# Fitting a Nanobody to a Small, Greasy Helical Surface

The target is an HTH arsR-type domain-containing protein from Micromonosporaceae, and the binder is a nanobody, a single-domain antibody with three variable loops (CDR1, CDR2 and CDR3). The structures and the binding effects described here are plausible computed predictions from a structural model; none has been verified by experiment.

Target sequence: MHERPSGTPPAAETTFALAGAFRALGDPVRLRLLSMIAGAPGGEICVCDLTPAFDLSGPTISHHLRTLREAGLVEAERRASWVYYRPRPEALHRLAEFLQAAEDATSATVH

Starting nanobody sequence: QVQLQESGGGLVQAGGSLRLSCAAAGRSISGYSVGWFRQAPGKEREFVGTMIVLFDIIYYADSVKGRFIISRDNAKNTVYLQMNSLKPEDTAVYYCAARRFLGVPRSSLDYWGQGTQVTVSS

Backbone model:
């Protein structure tokens, strides 16, 4: 675990990471890509199977995948000439917990 | 809670076709991934295919690719499994299952239908 910079509280680092992850998902193509990667029956999917699902260039899809990876939502593995993507469950779990906590707070108020 | 009911099973000769329906009640299927599974006597339940309904993302098991087609009708709140070029090896009880948005519905915590029998005679 990296020690945070002086003057940066732990809550600010967590907020920054959450905001980055949500920003990466704020795009219809990236939502679909994450859905394909997370929904793949074997737990991973080759870029060769992702690209044909879109009417977009290969470099455009690669840019979107990099955005998801840099936001910590997916990870890539090269196997010879193939690149496989898989979800990062811990990162997805943190997003789900945040949204669930927000939903729980509004439910307790509304009832 | 979503409730699922399969229908469309029956007896068919090898090379024939059947269409199974997975009708949903309680919730719109557009918020779910809907999967098809099958279980032959004495064998473990086998993944057949799944649809992430919101995005029309569809996956098939290798054993059925090119023969089976998953589709949906939102107005009827139903997912279909069109089974073509049927083989005796396709004989099984077919189940549909649903899970919210992402992931293949696989566990006892997902929503499951009761199953429909498909029998393919040679």

Residues are counted sequentially along each chain, not by an antibody numbering scheme.

The target's site is mostly helical, and its chemistry is mixed. Met36, Ile37, Ala38, Pro41 and Ile45 offer greasy surface, but Ala38 and Gly39 have little or no side chain to grip. Ser35 is small and polar, Arg32 brings positive charge, and Pro89 and His93 form a separate patch. Exposed backbone adds places to hydrogen-bond. A binder therefore has to cover shallow, greasy ground without wasting the polar opportunities.

In the starting model, the nanobody's CDR2 does much of this work. Its Ile52, Phe55, Ile57 and Tyr59 face the target's Ser35, Met36 and Pro41 region, while CDR3 adds further contacts. Each variant below is compared with the running best, which begins as this starting design.

## 1. I52H

Ile52 sits in the binder's CDR2 and rests against the target's Ser35. I52H swaps a greasy, branched side chain for a polar aromatic ring.

Put simply, I52H is predicted to make this binder stick to the target less tightly, and the running best stays as it is. The model cannot place His52 with confidence, so no new contact can be read. One likely factor is the cost of burying a more polar group where a greasy one sat.

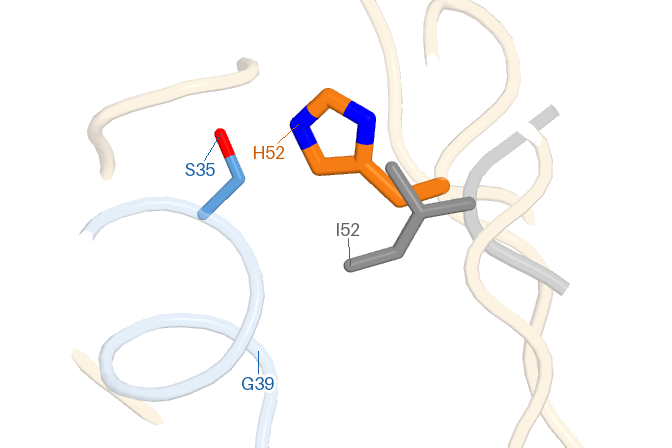
Close-up of I52H near target residues Ser35 and Gly39, with the old side chain in gray, the new one in orange and the target's residues in blue. The close-ups each come from a single predicted structure, whose polar contacts are dashed; a bond that most other predictions lack is treated as absent in the text.

## 2. Y59R

Tyr59, also in CDR2, has a broad role. Its side chain hydrogen-bonds to the backbone of the target's Met36 and lies against Met36, Gly39, Ala40, Pro41 and Ile45. Y59R replaces the aromatic ring with a long, positively charged chain.

Carrying Y59R, the binder is, in relation to the running best, severely impaired in predicted binding, so Tyr59 is kept. Arg59 has no reliable modelled position. The probable reason is that a charged chain is a poor substitute for an aromatic ring on a largely greasy surface.

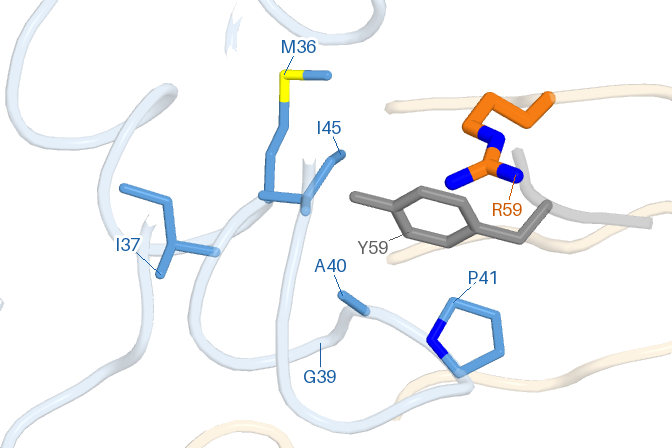
Close-up of Y59R with target residues Met36, Gly39, Ala40, Pro41 and Ile45.

## 3. I57L

Ile57 is a CDR2 residue that touches the target's Arg32, Ser35 and Met36. I57L keeps the size and greasiness of the side chain but moves its branch point farther from the backbone.

Logged I57L. Predicted affinity for the target: much worsened. The running best keeps Ile57. The pose of Leu57 is uncertain, and greasiness alone cannot account for the drop, since both residues are similarly greasy. Side-chain shape may matter here.

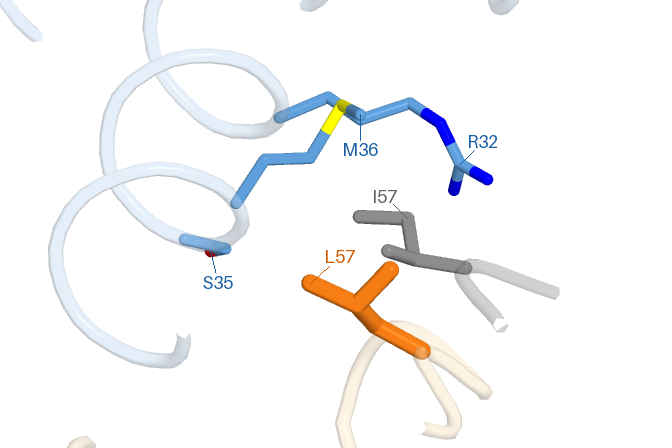
Close-up of I57L with target residues Arg32, Ser35 and Met36.

## 4. I52V/Y59K

This variant makes two replacements in CDR2. I52V trims the side chain that rests on the target's Ser35, while Y59K exchanges the aromatic ring, with its hydrogen bond to the Met36 backbone and its wide greasy contact, for a flexible, positively charged chain.

I52V/Y59K is predicted to be highly unfavorable for binding, and neither replacement is carried forward. Neither new side chain has a trustworthy position. Losing the ring of Tyr59 is a plausible cause, but this variant alone cannot divide the blame.

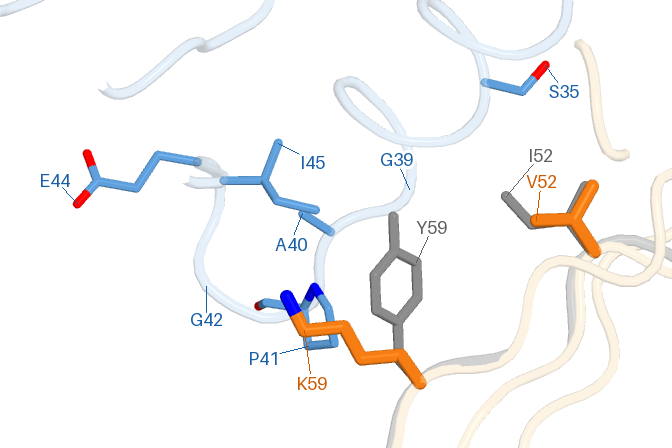
Close-up of I52V/Y59K laid onto the earlier design's pose, with target residues Ser35, Gly39, Ala40 and Pro41.

## 5. Y59H/L102S

Y59H puts a smaller, more polar ring at the position that contacts the target's Met36, Gly39, Ala40, Pro41 and Ile45. L102S, in CDR3, shortens a greasy side chain that rests on Ser35 and gives it a hydroxyl group.

[Y59H/L102S] predicted binding outlook: likely strongly negative. The running best keeps Tyr59 and Leu102. The model settles on no dependable placement for His59 or Ser102. Both replacements reduce greasy surface, which may contribute, but their separate effects remain unknown.

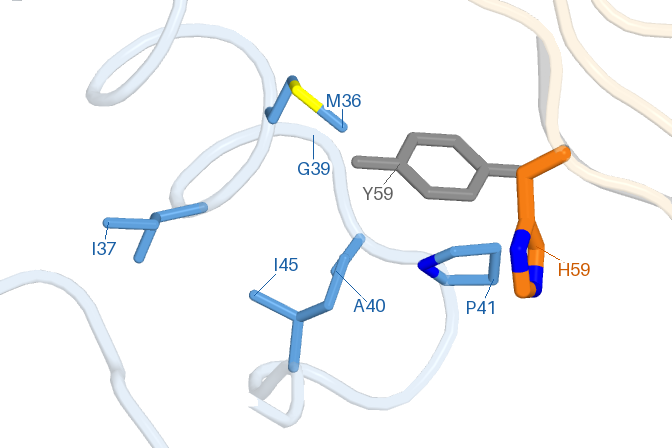
Close-up of Y59H from the Y59H/L102S variant, laid onto the earlier design's pose, with target residues Met36, Gly39, Ala40, Pro41 and Ile45.

## 6. I52V

Here I52V stands alone. Ile52 contacts the target's Ser35, and valine is the same kind of side chain, greasy and branched, but one carbon smaller.

Put simply, I52V is predicted to make this binder stick to the target more tightly. It becomes the running best, and Val52 is carried forward. Yet Val52 only grazes Ser35 and Gly39, and the binder's Phe55 loses its contact with the target's Leu31. The listed contacts therefore don't explain the gain. The result does clarify the earlier I52V/Y59K pair: its heavy predicted loss most likely comes from Y59K.

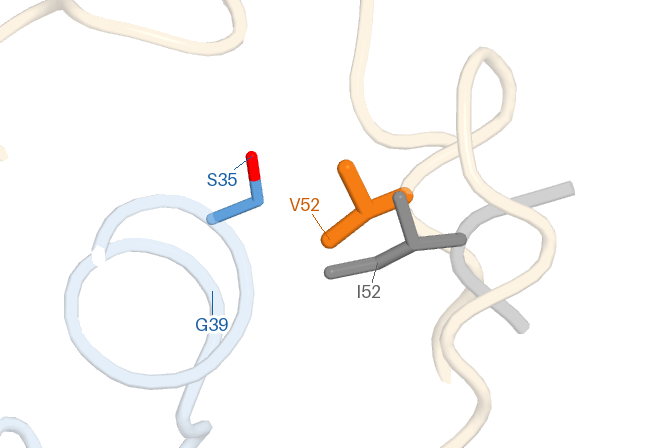
Close-up of I52V with target residues Ser35 and Gly39.

## 7. R27Y/I57L

Arg27, in CDR1, forms a salt bridge with the target's Glu103. R27Y removes the positive charge behind it. I57L returns, now alongside Val52, at the position that touches Arg32, Ser35 and Met36.

Carrying R27Y/I57L, the binder is, in relation to the running best, greatly impaired in predicted binding, so Arg27 and Ile57 remain. Neither new side chain is placed with confidence. Tyrosine cannot replace arginine's charge in the salt bridge, but I57L is also costly on its own, so the share due to R27Y is unclear.

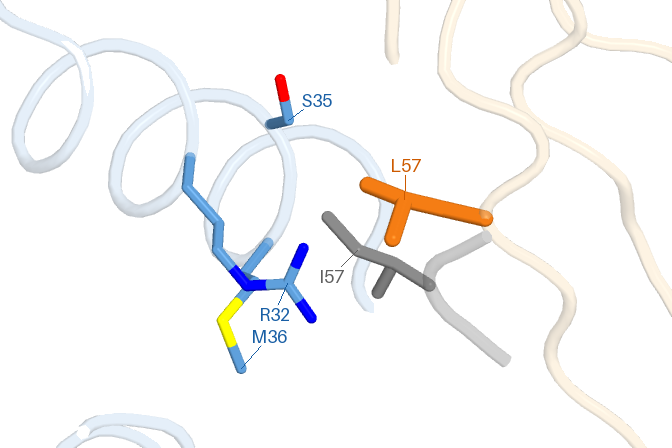
Close-up of I57L from the R27Y/I57L variant, with target residues Arg32, Ser35 and Met36.

## 8. F101L/V104L

Both replacements are in CDR3. Phe101 lies against the target's Ser35, and F101L substitutes a smaller, flexible, greasy side chain. Val104 touches His93, and V104L lengthens it.

Logged F101L/V104L. Predicted affinity for the target: improved. Both leucines are carried into the new running best. Leu101 now reaches Ala38 as well as Ser35, Leu104 keeps its contact with His93, and the side chain of the binder's Arg99 gains a hydrogen bond to the Ala38 backbone. The smaller residue at 101 may allow a closer fit, though the gain belongs to the pair as tested.

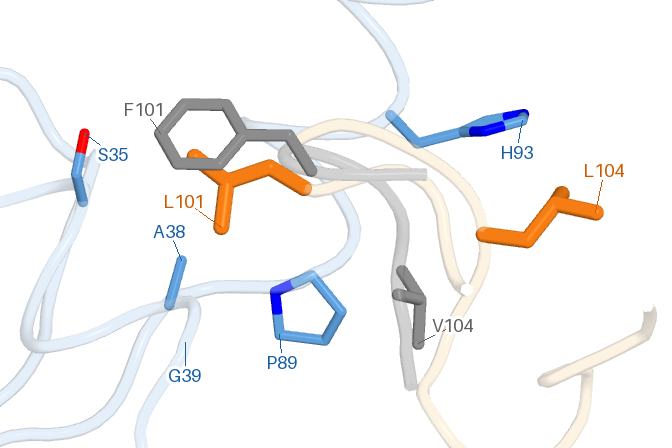
Close-up of F101L/V104L with target residues Ser35, Ala38, Pro89 and His93.

## 9. Y59N

In the running best, Tyr59 still hydrogen-bonds to the Met36 backbone through its side chain and lies against the target's Ala40, Pro41 and Ile45. Y59N substitutes a short, polar, uncharged side chain.

Y59N is predicted to be very unfavorable for binding, and Tyr59 stays. The model gives Asn59 no clear resting place. Asparagine can hydrogen-bond, but it lacks the greasy aromatic surface of tyrosine, which is the likelier source of the loss.

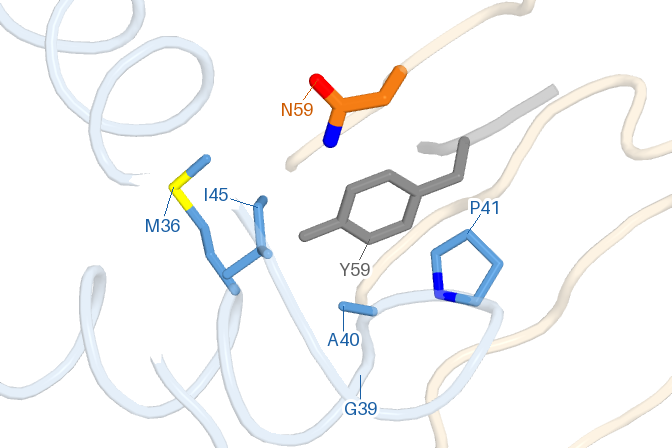
Close-up of Y59N with target residues Met36, Gly39, Ala40, Pro41 and Ile45.

## 10. F55V/L101Q

Phe55, in CDR2, makes a hydrogen bond from its backbone to the target's Arg32 and rests its ring on Ser35. F55V removes the ring. In CDR3, L101Q makes polar the side chain that contacts Ser35 and Ala38.

[F55V/L101Q] predicted binding outlook: likely strongly negative. The running best keeps Phe55 and Leu101. Val55 retains the backbone hydrogen bond but loses the contact with Ser35. Gln101 only brushes Ala38, and Arg99 loses its hydrogen bond there. Less greasy contact at both positions fits the decline, but the pair doesn't show which replacement costs more.

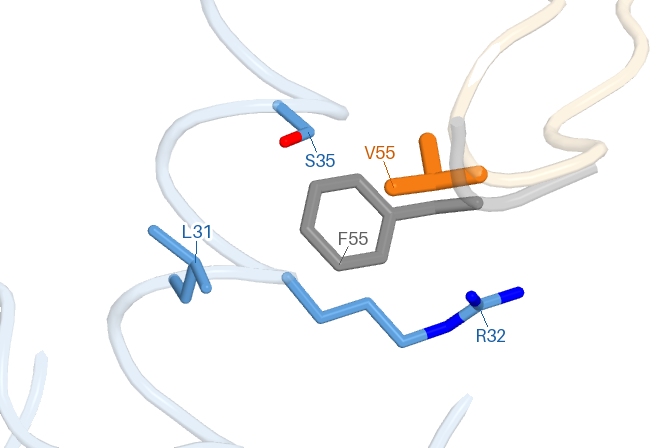
Close-up of F55V from the F55V/L101Q variant, with target residues Leu31, Arg32 and Ser35.

## 11. I57V/R100T

I57V shortens the side chain that meets the target's Arg32, Ser35 and Met36 while keeping its branch next to the backbone. R100T removes a positive charge in CDR3 from a residue with no steady target contact.

Put simply, I57V/R100T is predicted to make this binder stick to the target less tightly, and neither replacement is kept. Val57 holds on to Met36 alone, while Thr100 makes no steady contact. Arg99 and Leu101 also lose their contacts with Ala38. Valine's smaller size may explain the thinner contact at 57, but the overall loss belongs to the pair.

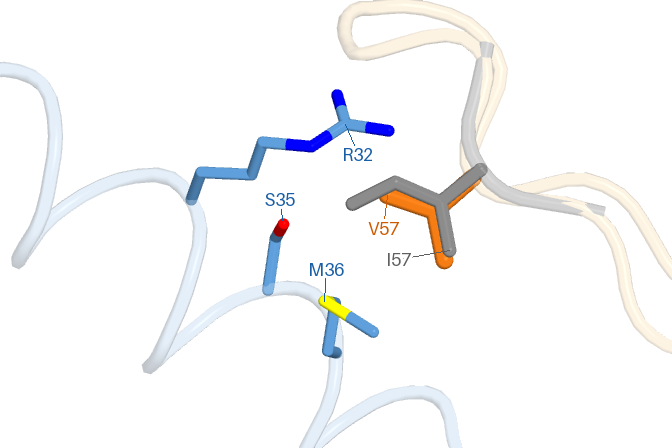
Close-up of I57V from the I57V/R100T variant, with target residues Arg32, Ser35 and Met36.

## 12. I57M

I57M tests a longer, unbranched, greasy side chain against the same three target residues, Arg32, Ser35 and Met36.

Carrying I57M, the binder is, in relation to the running best, badly impaired in predicted binding, so Ile57 remains. Met57 cannot be positioned reliably. As with leucine, the side chain is still greasy, so a mismatch in shape is a reasonable inference.

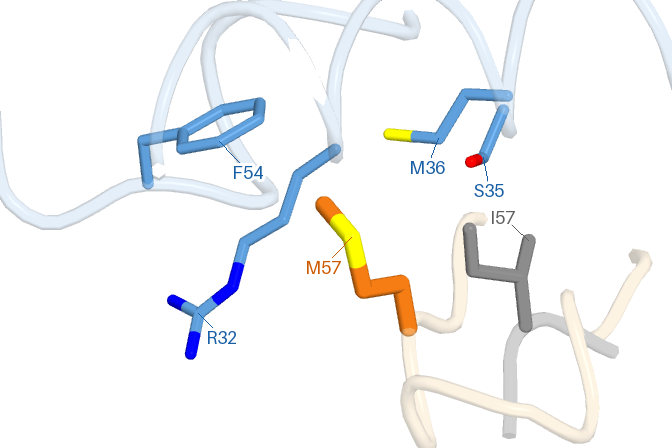
Close-up of I57M with target residues Arg32, Ser35 and Met36.

## 13. F55W

Phe55 contributes its backbone hydrogen bond to the target's Arg32 and its ring contact with Ser35. F55W keeps an aromatic side chain but makes it larger and adds a group that can hydrogen-bond.

Logged F55W. Predicted affinity for the target: worsened. Phe55 is retained. Trp55 still rests on Ser35 and forms a side-chain hydrogen bond with it, but the backbone hydrogen bond to Arg32 disappears. The larger ring may disturb the arrangement that phenylalanine allows.

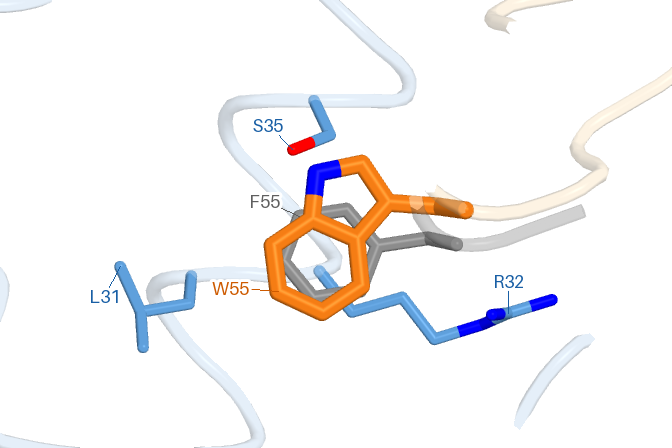
Close-up of F55W with target residues Leu31, Arg32 and Ser35.

## 14. L104W

Leu104, in CDR3, lies against the target's His93. L104W exchanges it for a much larger aromatic side chain.

L104W is predicted to be neutral for binding, and Leu104 stays in the running best. Trp104 touches both Pro89 and His93, so its contact is broader without a predicted gain. Any benefit may be offset by the cost of fitting the bulkier ring.

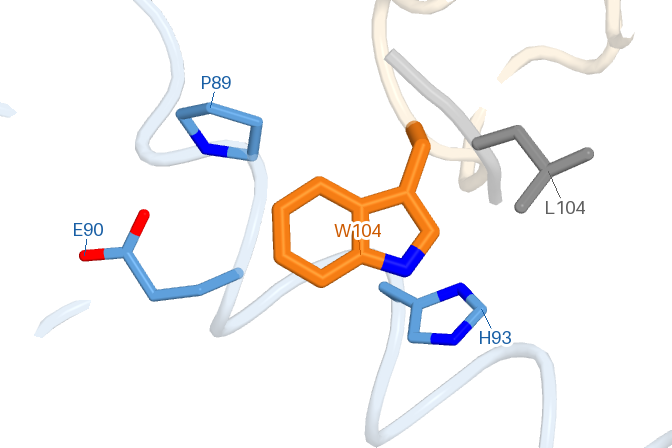
Close-up of L104W with target residues Pro89, Glu90 and His93.

## 15. L104Y

L104Y places a different aromatic ring, this one bearing a hydroxyl group, where Leu104 meets His93.

[L104Y] predicted binding outlook: likely neutral. Leu104 is again retained. Tyr104 keeps the contact with His93, and its backbone gains a hydrogen bond to that residue. The contacts don't show why this addition brings no net gain.

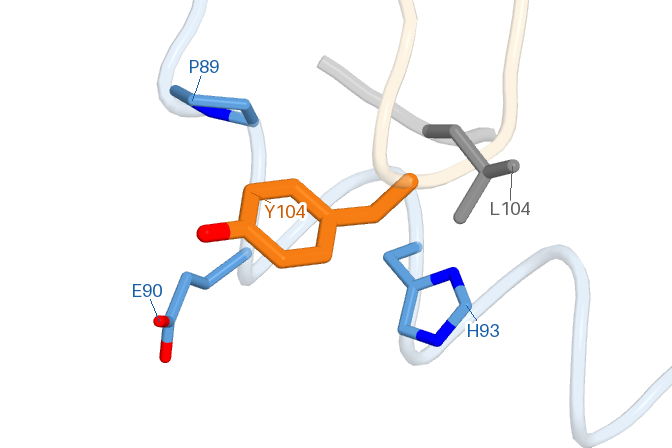
Close-up of L104Y with target residues Pro89, Glu90 and His93.

## 16. S33I

Ser33, in CDR1, is a small polar residue that only skims the target's Gly39. S33I installs a larger, greasy side chain.

Put simply, S33I is predicted to make this binder stick to the target more tightly, and Ile33 joins the running best. It lies firmly against Gly39, although Leu101 gives up its contact with Ala38. Added greasy surface over a residue with no side chain of its own is the likely benefit.

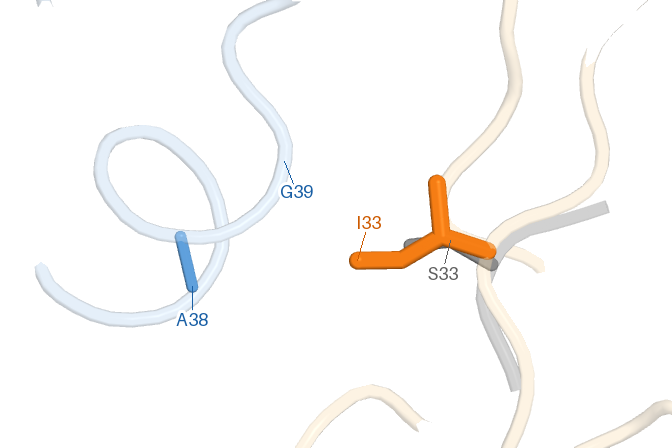
Close-up of S33I with target residues Ala38 and Gly39.

## 17. S107R

Ser107, in CDR3, has no steady contact with the target. S107R replaces it with a long, positively charged side chain.

Carrying S107R, the binder is, in relation to the running best, essentially unchanged in predicted binding, and Ser107 is kept. Arg107 finds no steady target contact either, which fits the flat result.

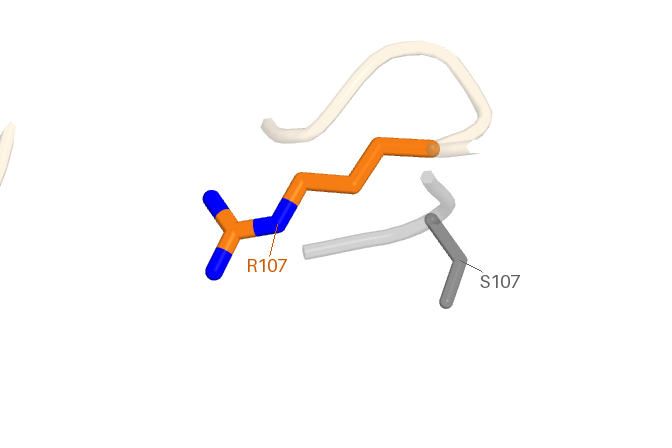
Close-up of S107R, with no target residue close enough to be drawn.

## The overall best design

The overall best is the S33I variant, which also carries I52V, F101L and V104L. Its predicted binding is far better than that of the starting design, though confidence in the modelled interface is only moderate.

Final nanobody sequence: QVQLQESGGGLVQAGGSLRLSCAAAGRSISGYIVGWFRQAPGKEREFVGTMVVLFDIIYYADSVKGRFIISRDNAKNTVYLQMNSLKPEDTAVYYCAARRLLGLPRSSLDYWGQGTQVTVSS

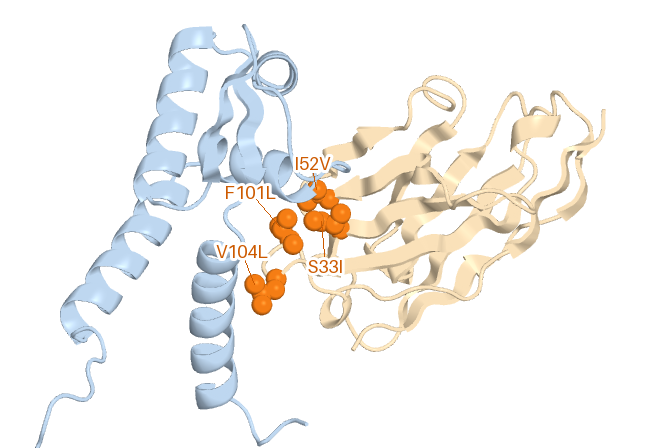
The whole final complex, with the target in pale blue, the binder in pale orange and the side chains that differ from the start shown as orange spheres.

## What this target wants from a binder

The predictions favor a greasy, well-shaped CDR2 surface anchored by Tyr59. Its aromatic ring covers the target's Met36, Gly39, Ala40, Pro41 and Ile45, while its side chain hydrogen-bonds to the Met36 backbone. Arginine and asparagine there are each predicted to be very costly. Lysine and histidine also fare badly, though each was tested with a second replacement.

Position 57 favors isoleucine against Arg32, Ser35 and Met36. Leucine and methionine fail despite being greasy, so matching polarity is not enough. Valine looks inferior too, but it was tested only with R100T. At position 55, phenylalanine pairs a ring contact on Ser35 with a backbone hydrogen bond to Arg32. Tryptophan is predicted to be worse, and valine's poor result is entangled with L101Q.

Smaller adjustments can help around this core. Valine is favored over isoleucine at 52, while histidine is disfavored. Isoleucine at 33 suits the bare surface of Gly39. Leucines at 101 and 104 work as a pair, with no separate credit established. Position 104 tolerates leucine, tryptophan or tyrosine against His93, so extra bulk or contact there need not improve binding.

The main things to avoid are charged or strongly polar substitutes in the greasy center, and the assumption that similar greasiness means a similar fit. Adding charge at a position that doesn't reach the target, as at 107, is predicted to bring little.